# Fitting antibody loops to a helical surface of a DUF3144 protein

The target, a bacterial DUF3144 domain-containing protein, presents a mostly helical site where acidic groups, arginines and histidines lie among nonpolar side chains. Covering nonpolar surface is generally favorable, but covering a polar group removes water that must be replaced by a suitable partner. An antibody Fv has to manage both within one footprint.

Target sequence: MTHDDRDNETWLLDATDEIVSAKAEIGFAAMTSIQRVTYCLWVADYGMRNAGDLTTAIDLFASFMRDGHVAAKEAGLPHSAHMFSLSIADLEARYLGLFDGVVNEIRAV

Starting Fv: VH: QVQLVQSGAEVKKPGASVKVSCKASGYTFTTYAINWVRQAPRQGLEWMGMIILDKGVTRYAQKFKDRVTMTRDTSTSTVYMELSSLRSEDTAVYYCARYGASFPLYGFDYWGQGTLVTVSS VL: DIVMTQTPLSLSVTPGQPASISCRSSESLLLQYGENSLYWYLHKPGQPPQLLIYLASNRFSGVPDRFSGSGSGTDFTLKISRVEAEDVGVYYCMQDEKGPLTFGGGTKVEIK

Here is the predicted structure of the unmutated complex.
Amino acid sequence: MTHDDRDNETWLLDATDEIVSAKAEIGFAAMTSIQRVTYCLWVADYGMRNAGDLTTAIDLFASFMRDGHVAAKEAGLPHSAHMFSLSIADLEARYLGLFDGVVNEIRAV
Amino acid sequence: QVQLVQSGAEVKKPGASVKVSCKASGYTFTTYAINWVRQAPRQGLEWMGMIILDKGVTRYAQKFKDRVTMTRDTSTSTVYMELSSLRSEDTAVYYCARYGASFPLYGFDYWGQGTLVTVSS
Amino acid sequence: DIVMTQTPLSLSVTPGQPASISCRSSESLLLQYGENSLYWYLHKPGQPPQLLIYLASNRFSGVPDRFSGSGSGTDFTLKISRVEAEDVGVYYCMQDEKGPLTFGGGTKVEIK
Repeated sequence: MTHDDRDNETWLLDATDEIVSAKAEIGFAAMTSIQRVTYCLWVADYGMRNAGDLTTAIDLFASFMRDGHVAAKEAGLPHSAHMFSLSIADLEARYLGLFDGVVNEIRAV
Repeated sequence: QVQLVQSGAEVKKPGASVKVSCKASGYTFTTYAINWVRQAPRQGLEWMGMIILDKGVTRYAQKFKDRVTMTRDTSTSTVYMELSSLRSEDTAVYYCARYGASFPLYGFDYWGQGTLVTVSS
Repeated sequence: DIVMTQTPLSLSVTPGQPASISCRSSESLLLQYGENSLYWYLHKPGQPPQLLIYLASNRFSGVPDRFSGSGSGTDFTLKISRVEAEDVGVYYCMQDEKGPLTFGGGTKVEIK
């Protein structure tokens, strides 16, 4: 574990800056599984925190649930994989409570 | 400890409205959705809708969509359910329930004590 | 809407005997992760409903081990290995796979 005092929201935004650049350069599929799950998490977070639902998340990256699930499984992240397996409606109702557990799981890699 | 404490019993006439409150304590209010479930006499449990508390986004069962309004006051950690145009068949015990949002995913893990609403002529 | 069908509608059980309650959903409740979005509640008169089983097969905290859930996809079962007087009430299954959230019609368990 790195000694990183950032709260999870700030950590995710910082991680996403580099990941968005990587996605633009090499494409989503060529990114590492950790990068892919982190991107899909950011997509969900953006939708939930800006719109209060996942409508804008779907507009931004339509496959984020499926791709997030696949990437989480590849990376051995059971809580992330579970979250990305939920229906859109179920995730919308639960996302804000699940956020810290999923980010903490990703950060521990 | 998690608690949901509801407002007291109400007696209403047909055509009136009722507003039931549900005050949450013991957890971070805005991170868990609140659902409303009712049980009429000799009937099963019936889901009415939910409110996602951060931005107040609501979802209602189709049966209640035109008559129910769910709101919240984050400063008092309180959710409200208002049912309008009451009919005698709206006589029921109304429950608020917290929708589990941690791992493991529990469904409705904590419930209010219930509020009896009686609609009589 | 996902329709949840419970059988039987009621059970009259001699204390200490087992009970079995069936819940069938009109659509699969199986998530890609392998969990089922199915929950069991007990509703005793004068009390709020209480959660017994989450994700089809996991006992909630404080629920006695005589309660067990099983099943996957569309067919689920709640079993009580030895019914006690305190188990009297109406049992409901619920799904949260797809909105609106729906309950089964209930199964009343009473002591014979």

All structures and changes in binding described here come from computation, not experiment. Binder residues are labelled heavy or light and numbered sequentially along each chain, and all other residues are the target's. Each trial modifies the reference, meaning the best design so far.

## 1. Light Y33N

Light Y33N, in CDR-L1, is predicted to be helpful. The tyrosine lies against target Pro78, Ala81 and His82 and hydrogen-bonds to the Pro78 backbone. Asparagine instead hydrogen-bonds to His82 and touches Ser85. Light Leu55 also reaches His82, while heavy Val57 leaves target Gly52. A smaller side chain may let the loop settle better against this helix. The variant becomes the reference.

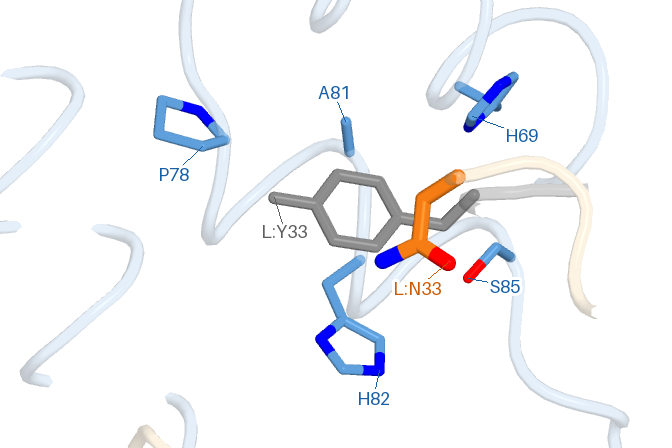
Light Y33N, with the old side chain in gray, the new one in orange, and target His69, Pro78, Ala81, His82 and Ser85 in blue. Throughout, dashed lines are the polar contacts of just the one model drawn; the text counts only contacts that most of the models share.

## 2. Light D96A

Light D96A, in CDR-L3, gives a far poorer predicted binder and is dropped. The aspartate forms a salt bridge with target Arg94, although it also sits near the like charge of Asp90. The alanine variant cannot be placed reliably on the target. Losing a polar partner for this charged patch probably costs more than relieving the repulsion saves.

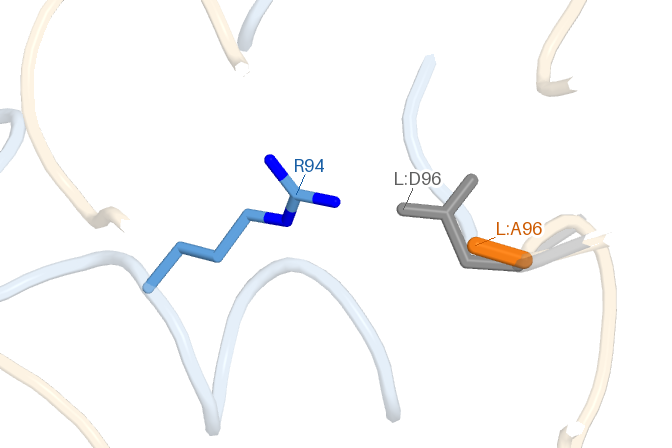
Light D96A near target Arg94, with the variant overlaid on the earlier pose.

## 3. Heavy T31N

With heavy T31N, in CDR-H1, the design is superior by the score. In the reference, threonine makes a backbone-to-backbone hydrogen bond with target Gly97. Asparagine preserves it and also rests against Leu96 and Gly97, a closer fit that plausibly explains the gain. The substitution is carried forward.

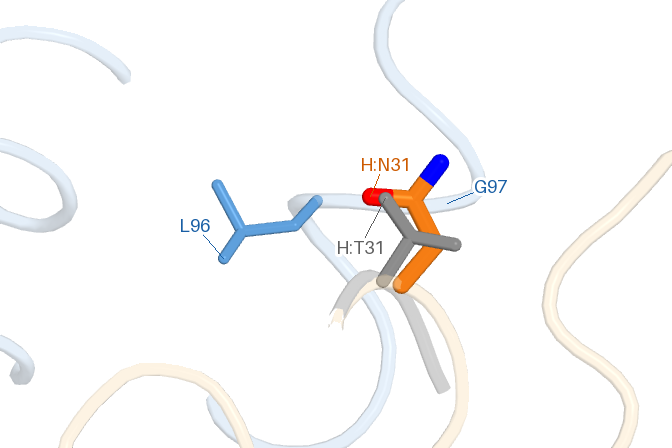
Heavy T31N beside target Leu96 and Gly97.

## 4. Heavy F103N and light Q32S

Together, heavy F103N and light Q32S are predicted to be very harmful. The CDR-H3 phenylalanine nestles among target His79, His82, Leu98 and Val102, and the CDR-L1 glutamine leans on His69. With smaller polar residues at both positions, no dependable complex emerges. Lost packing is a likely cause, but this trial cannot apportion the blame. Neither substitution is kept.

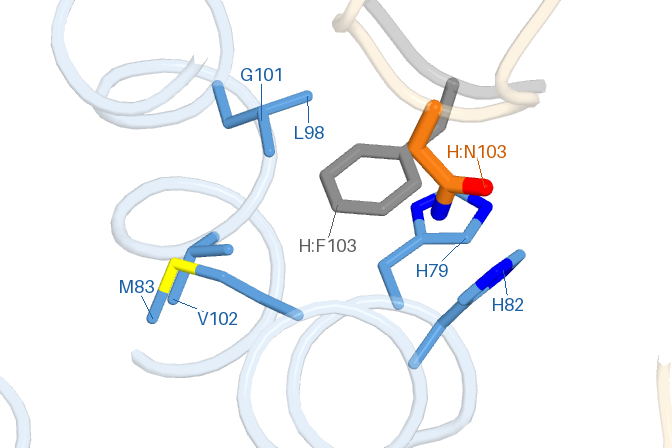
Heavy F103N overlaid on the earlier pose, among target His79, His82, Leu98 and Val102.

## 5. Heavy Y99R

Heavy Y99R, in CDR-H3, is far inferior by the score, so the reference stands. Tyrosine hydrogen-bonds to target Asp90 and Arg94 and lies against Ala93 and Arg94. How the variant would sit is uncertain. Arginine could in principle pair with Asp90, but it removes the flat ring and may be repelled by Arg94.

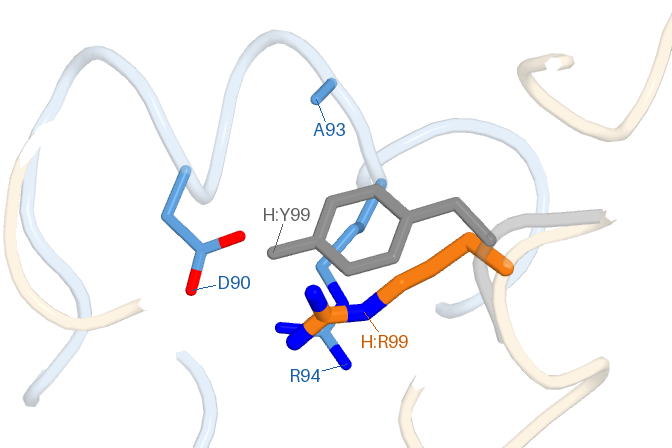
Heavy Y99R overlaid on the earlier pose, with target Asp90, Ala93 and Arg94.

## 6. Light L31N

Light L31N, in CDR-L1, makes a poorer predicted binder and is set aside. Leucine only grazes target His82, Ser85 and Leu86, and asparagine holds no lasting contact. Nearby, light Gln32 leaves His69, light Asn33 loses its hydrogen bond to His82, and light Glu35 trades packing against His82 for a hydrogen bond. The leucine may therefore help position the surrounding loop.

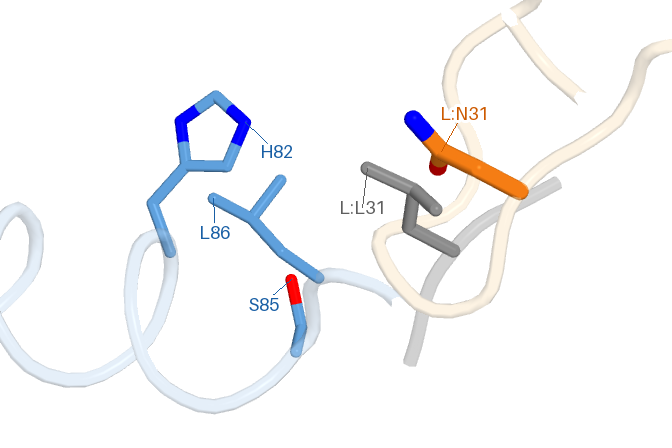
Light L31N near target His82, Ser85 and Leu86.

## 7. Light N33L and light D96H

The combination of light N33L and light D96H yields a better predicted binder. Leucine gives up the hydrogen bond to target His82 but still touches His82 and Ser85 and adds His69. Histidine gives up the salt bridge to Arg94, but contacts and hydrogen-bonds to Asp90, where two negative charges previously met. Among other shifts, heavy Arg59 leaves target Ala89 and gains a salt bridge with Asp53.

Broader packing and reduced repulsion could each contribute, and neither substitution is isolated here. Both enter the reference.

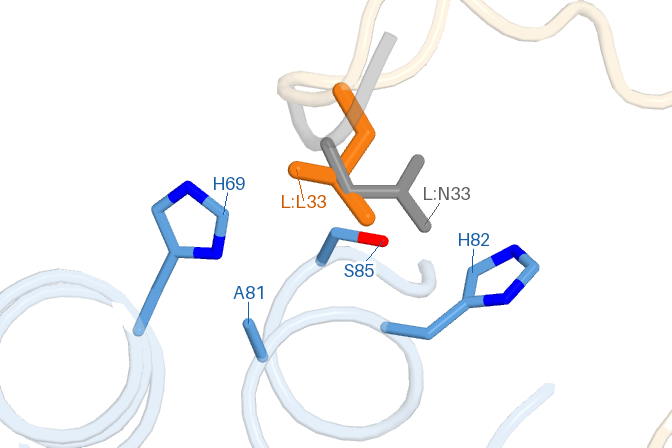
Light N33L with target His69, Ala81, His82 and Ser85.

## 8. Heavy I52K

Heavy I52K, in CDR-H2, is predicted to be harmful. Isoleucine rests against target Glu92, whereas lysine contacts Met48 and forms no salt bridge with that glutamate. Heavy Lys55 also shifts from target Gly52 to Arg49. The new charge may be partly buried without a partner, so a nearby acid need not make lysine a good choice. Isoleucine stays.

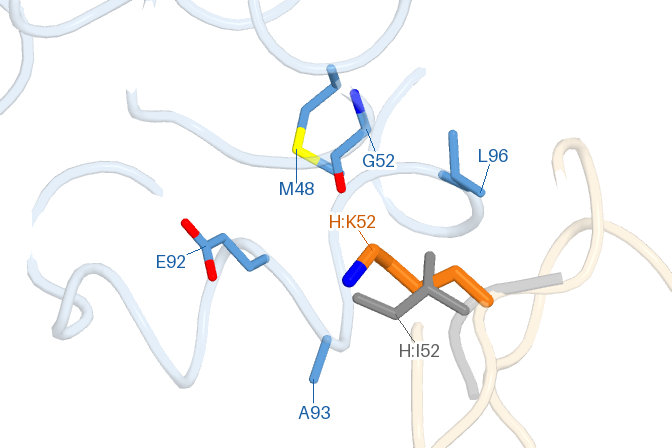
Heavy I52K among target Met48, Gly52, Glu92, Ala93 and Leu96.

## 9. Heavy G100E

Heavy G100E, in CDR-H3, produces a much poorer predicted binder and is discarded. The glycine backbone hydrogen-bonds to target Arg94. Glutamate might seem a natural partner for arginine, yet the variant has no trustworthy modelled position. There may be no room for a side chain, or the loop may need a backbone shape that glycine adopts most easily.

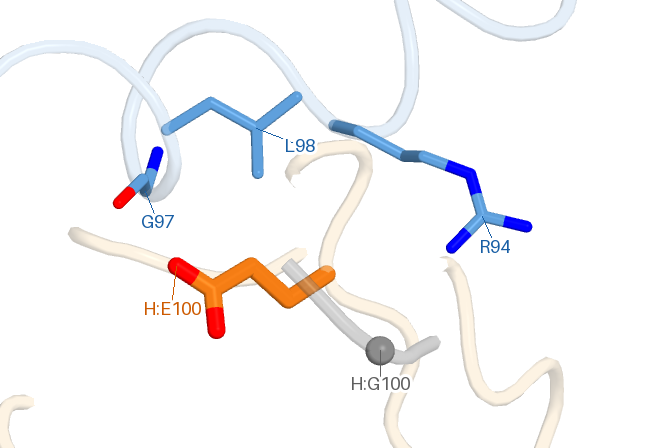
Heavy G100E overlaid on the earlier pose, near target Arg94, Gly97 and Leu98.

## 10. Light Q32S

On its own, light Q32S is far inferior by the score and is not kept. Serine replaces glutamine's packing against target His69 with a hydrogen bond, and light Leu31 loses touch with Leu86. The longer side chain may support the loop's fit, though these small changes do not fully explain so large a drop. This substitution could also have contributed in trial 4.

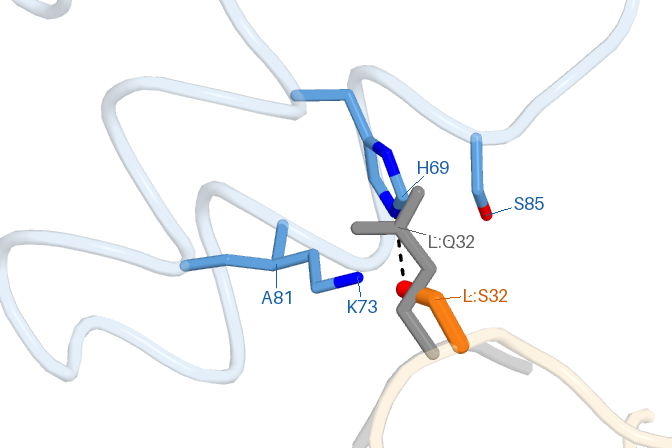
Light Q32S with target His69, Lys73, Ala81 and Ser85, the old binder overlaid on the new pose.

## 11. Light L31N

Repeated on the current reference, light L31N is again predicted to be harmful. Leucine now sits against target Leu86, while asparagine contacts Ser85 instead. Packing is also lost between heavy Phe103 and target Val102, and between light His96 and target Asp90. Both backgrounds suggest that leucine steadies contacts beyond its own, and it is retained.

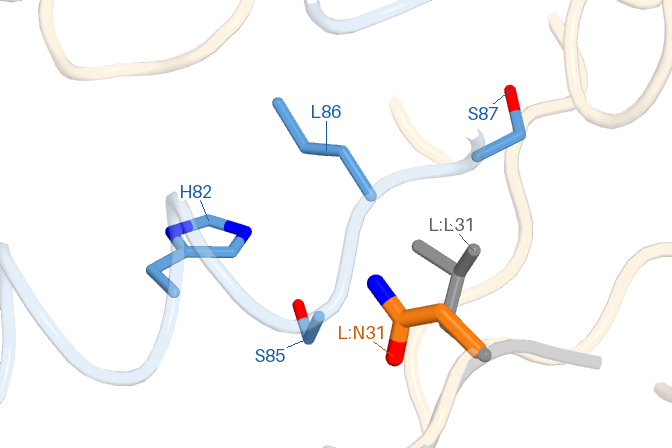
Light L31N beside target His82, Ser85, Leu86 and Ser87.

## 12. Heavy G100I

Heavy G100I is predicted to be very harmful, leaving the reference unchanged. Bulky, branched isoleucine replaces the glycine whose backbone bonds to target Arg94, and no reliable arrangement is found. Since a charged and a nonpolar replacement both fare badly, crowding or backbone geometry is a likelier cause than charge.

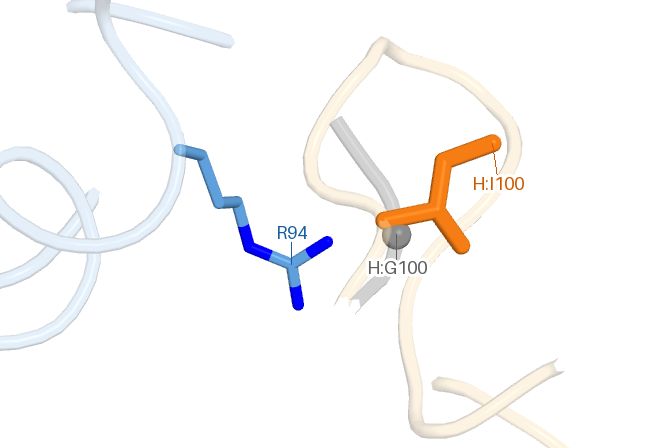
Heavy G100I overlaid on the earlier pose, next to target Arg94.

## 13. Heavy R59Y

Heavy R59Y, in CDR-H2, is predicted to be harmless, with no clear gain. Salt bridges to target Asp53 and Glu92 give way to a tyrosine hydrogen bond with Glu92. Heavy Lys55 gains packing against target Arg49, and light His96 loses its packing against Asp90. The salt bridges may offer little net benefit because water competes for the charges. The reference keeps arginine.

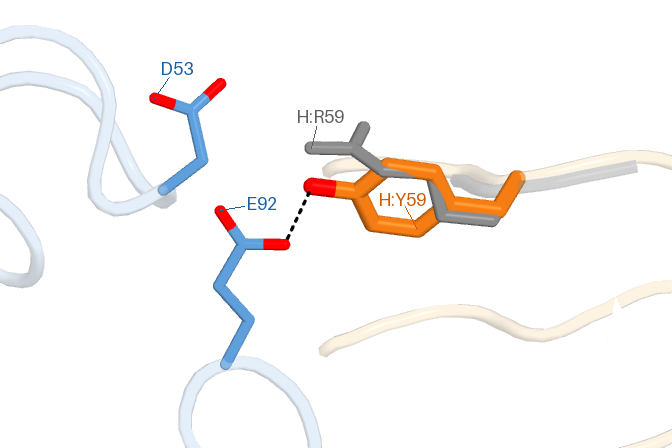
Heavy R59Y with target Asp53 and Glu92.

## 14. Heavy F103T and light H96F

Pairing heavy F103T with light H96F gives a far poorer predicted binder. Threonine is probably too small to replace the ring among target His79, His82, Leu98 and Val102, and phenylalanine cannot reproduce histidine's hydrogen bond to Asp90. The modelled complex is too uncertain to inspect, and either substitution could be responsible. Both are dropped.

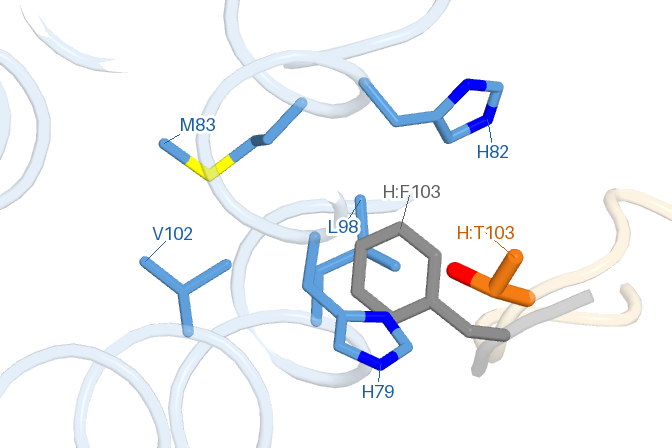
Heavy F103T among target His79, His82, Met83, Leu98 and Val102.

## 15. Light Y39E

Light Y39E, in CDR-L1, is inferior by the score and is not adopted. Tyrosine hydrogen-bonds to target Arg94, whereas glutamate makes no persistent target contact, perhaps because it is too short to reach. Contacts shift elsewhere too: heavy Ile52 and Val57 lose their packing, and heavy Arg59 exchanges target Asp53 for Ala89.

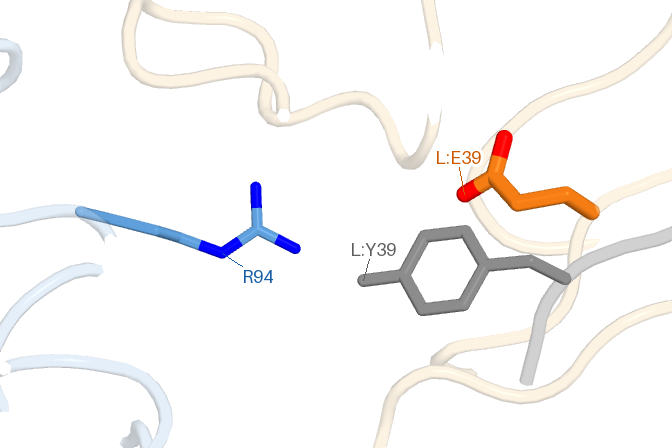
Light Y39E near target Arg94.

## What the target asks of a binder

The best design is that of trial 7, a far better predicted binder than the start, with a confidently modelled interface. It carries heavy T31N, light Y33L and light D96H.

Final Fv: VH: QVQLVQSGAEVKKPGASVKVSCKASGYTFTNYAINWVRQAPRQGLEWMGMIILDKGVTRYAQKFKDRVTMTRDTSTSTVYMELSSLRSEDTAVYYCARYGASFPLYGFDYWGQGTLVTVSS VL: DIVMTQTPLSLSVTPGQPASISCRSSESLLLQLGENSLYWYLHKPGQPPQLLIYLASNRFSGVPDRFSGSGSGTDFTLKISRVEAEDVGVYYCMQHEKGPLTFGGGTKVEIK

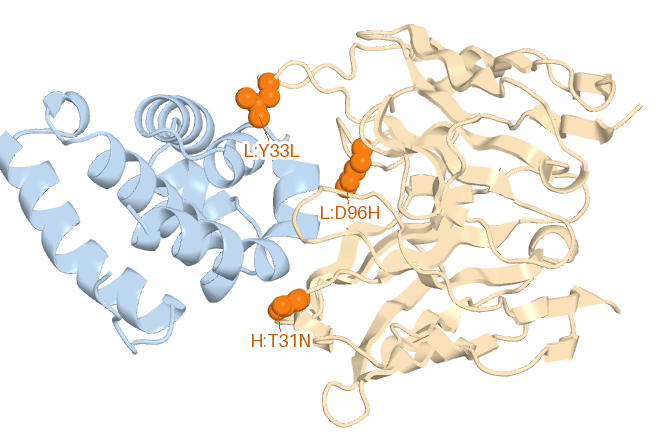
The final complex, with the target in pale blue, the binder in pale orange, and side chains that differ from the start as orange spheres.

Around target Asp90 and Arg94, the predictions favor well-placed hydrogen-bonding groups: tyrosines at heavy 99 and light 39, glycine's backbone at heavy 100, and a polar residue at light 96, where histidine is tested only alongside light Leu33. Beside this network, the best model places large nonpolar residues, heavy Phe103 and Leu105, against target His82 and Leu98, although neither is varied alone.

Further out, the predictions favor close packing from asparagine at heavy 31, isoleucine at heavy 52, leucine at light 31, glutamine at light 32 and something smaller than tyrosine at light 33. Heavy 59 accepts arginine or tyrosine. They disfavor adding a side chain at heavy 100, shortening light 32 to serine, stripping light 96 to alanine, and introducing a charge merely because an opposite charge lies nearby.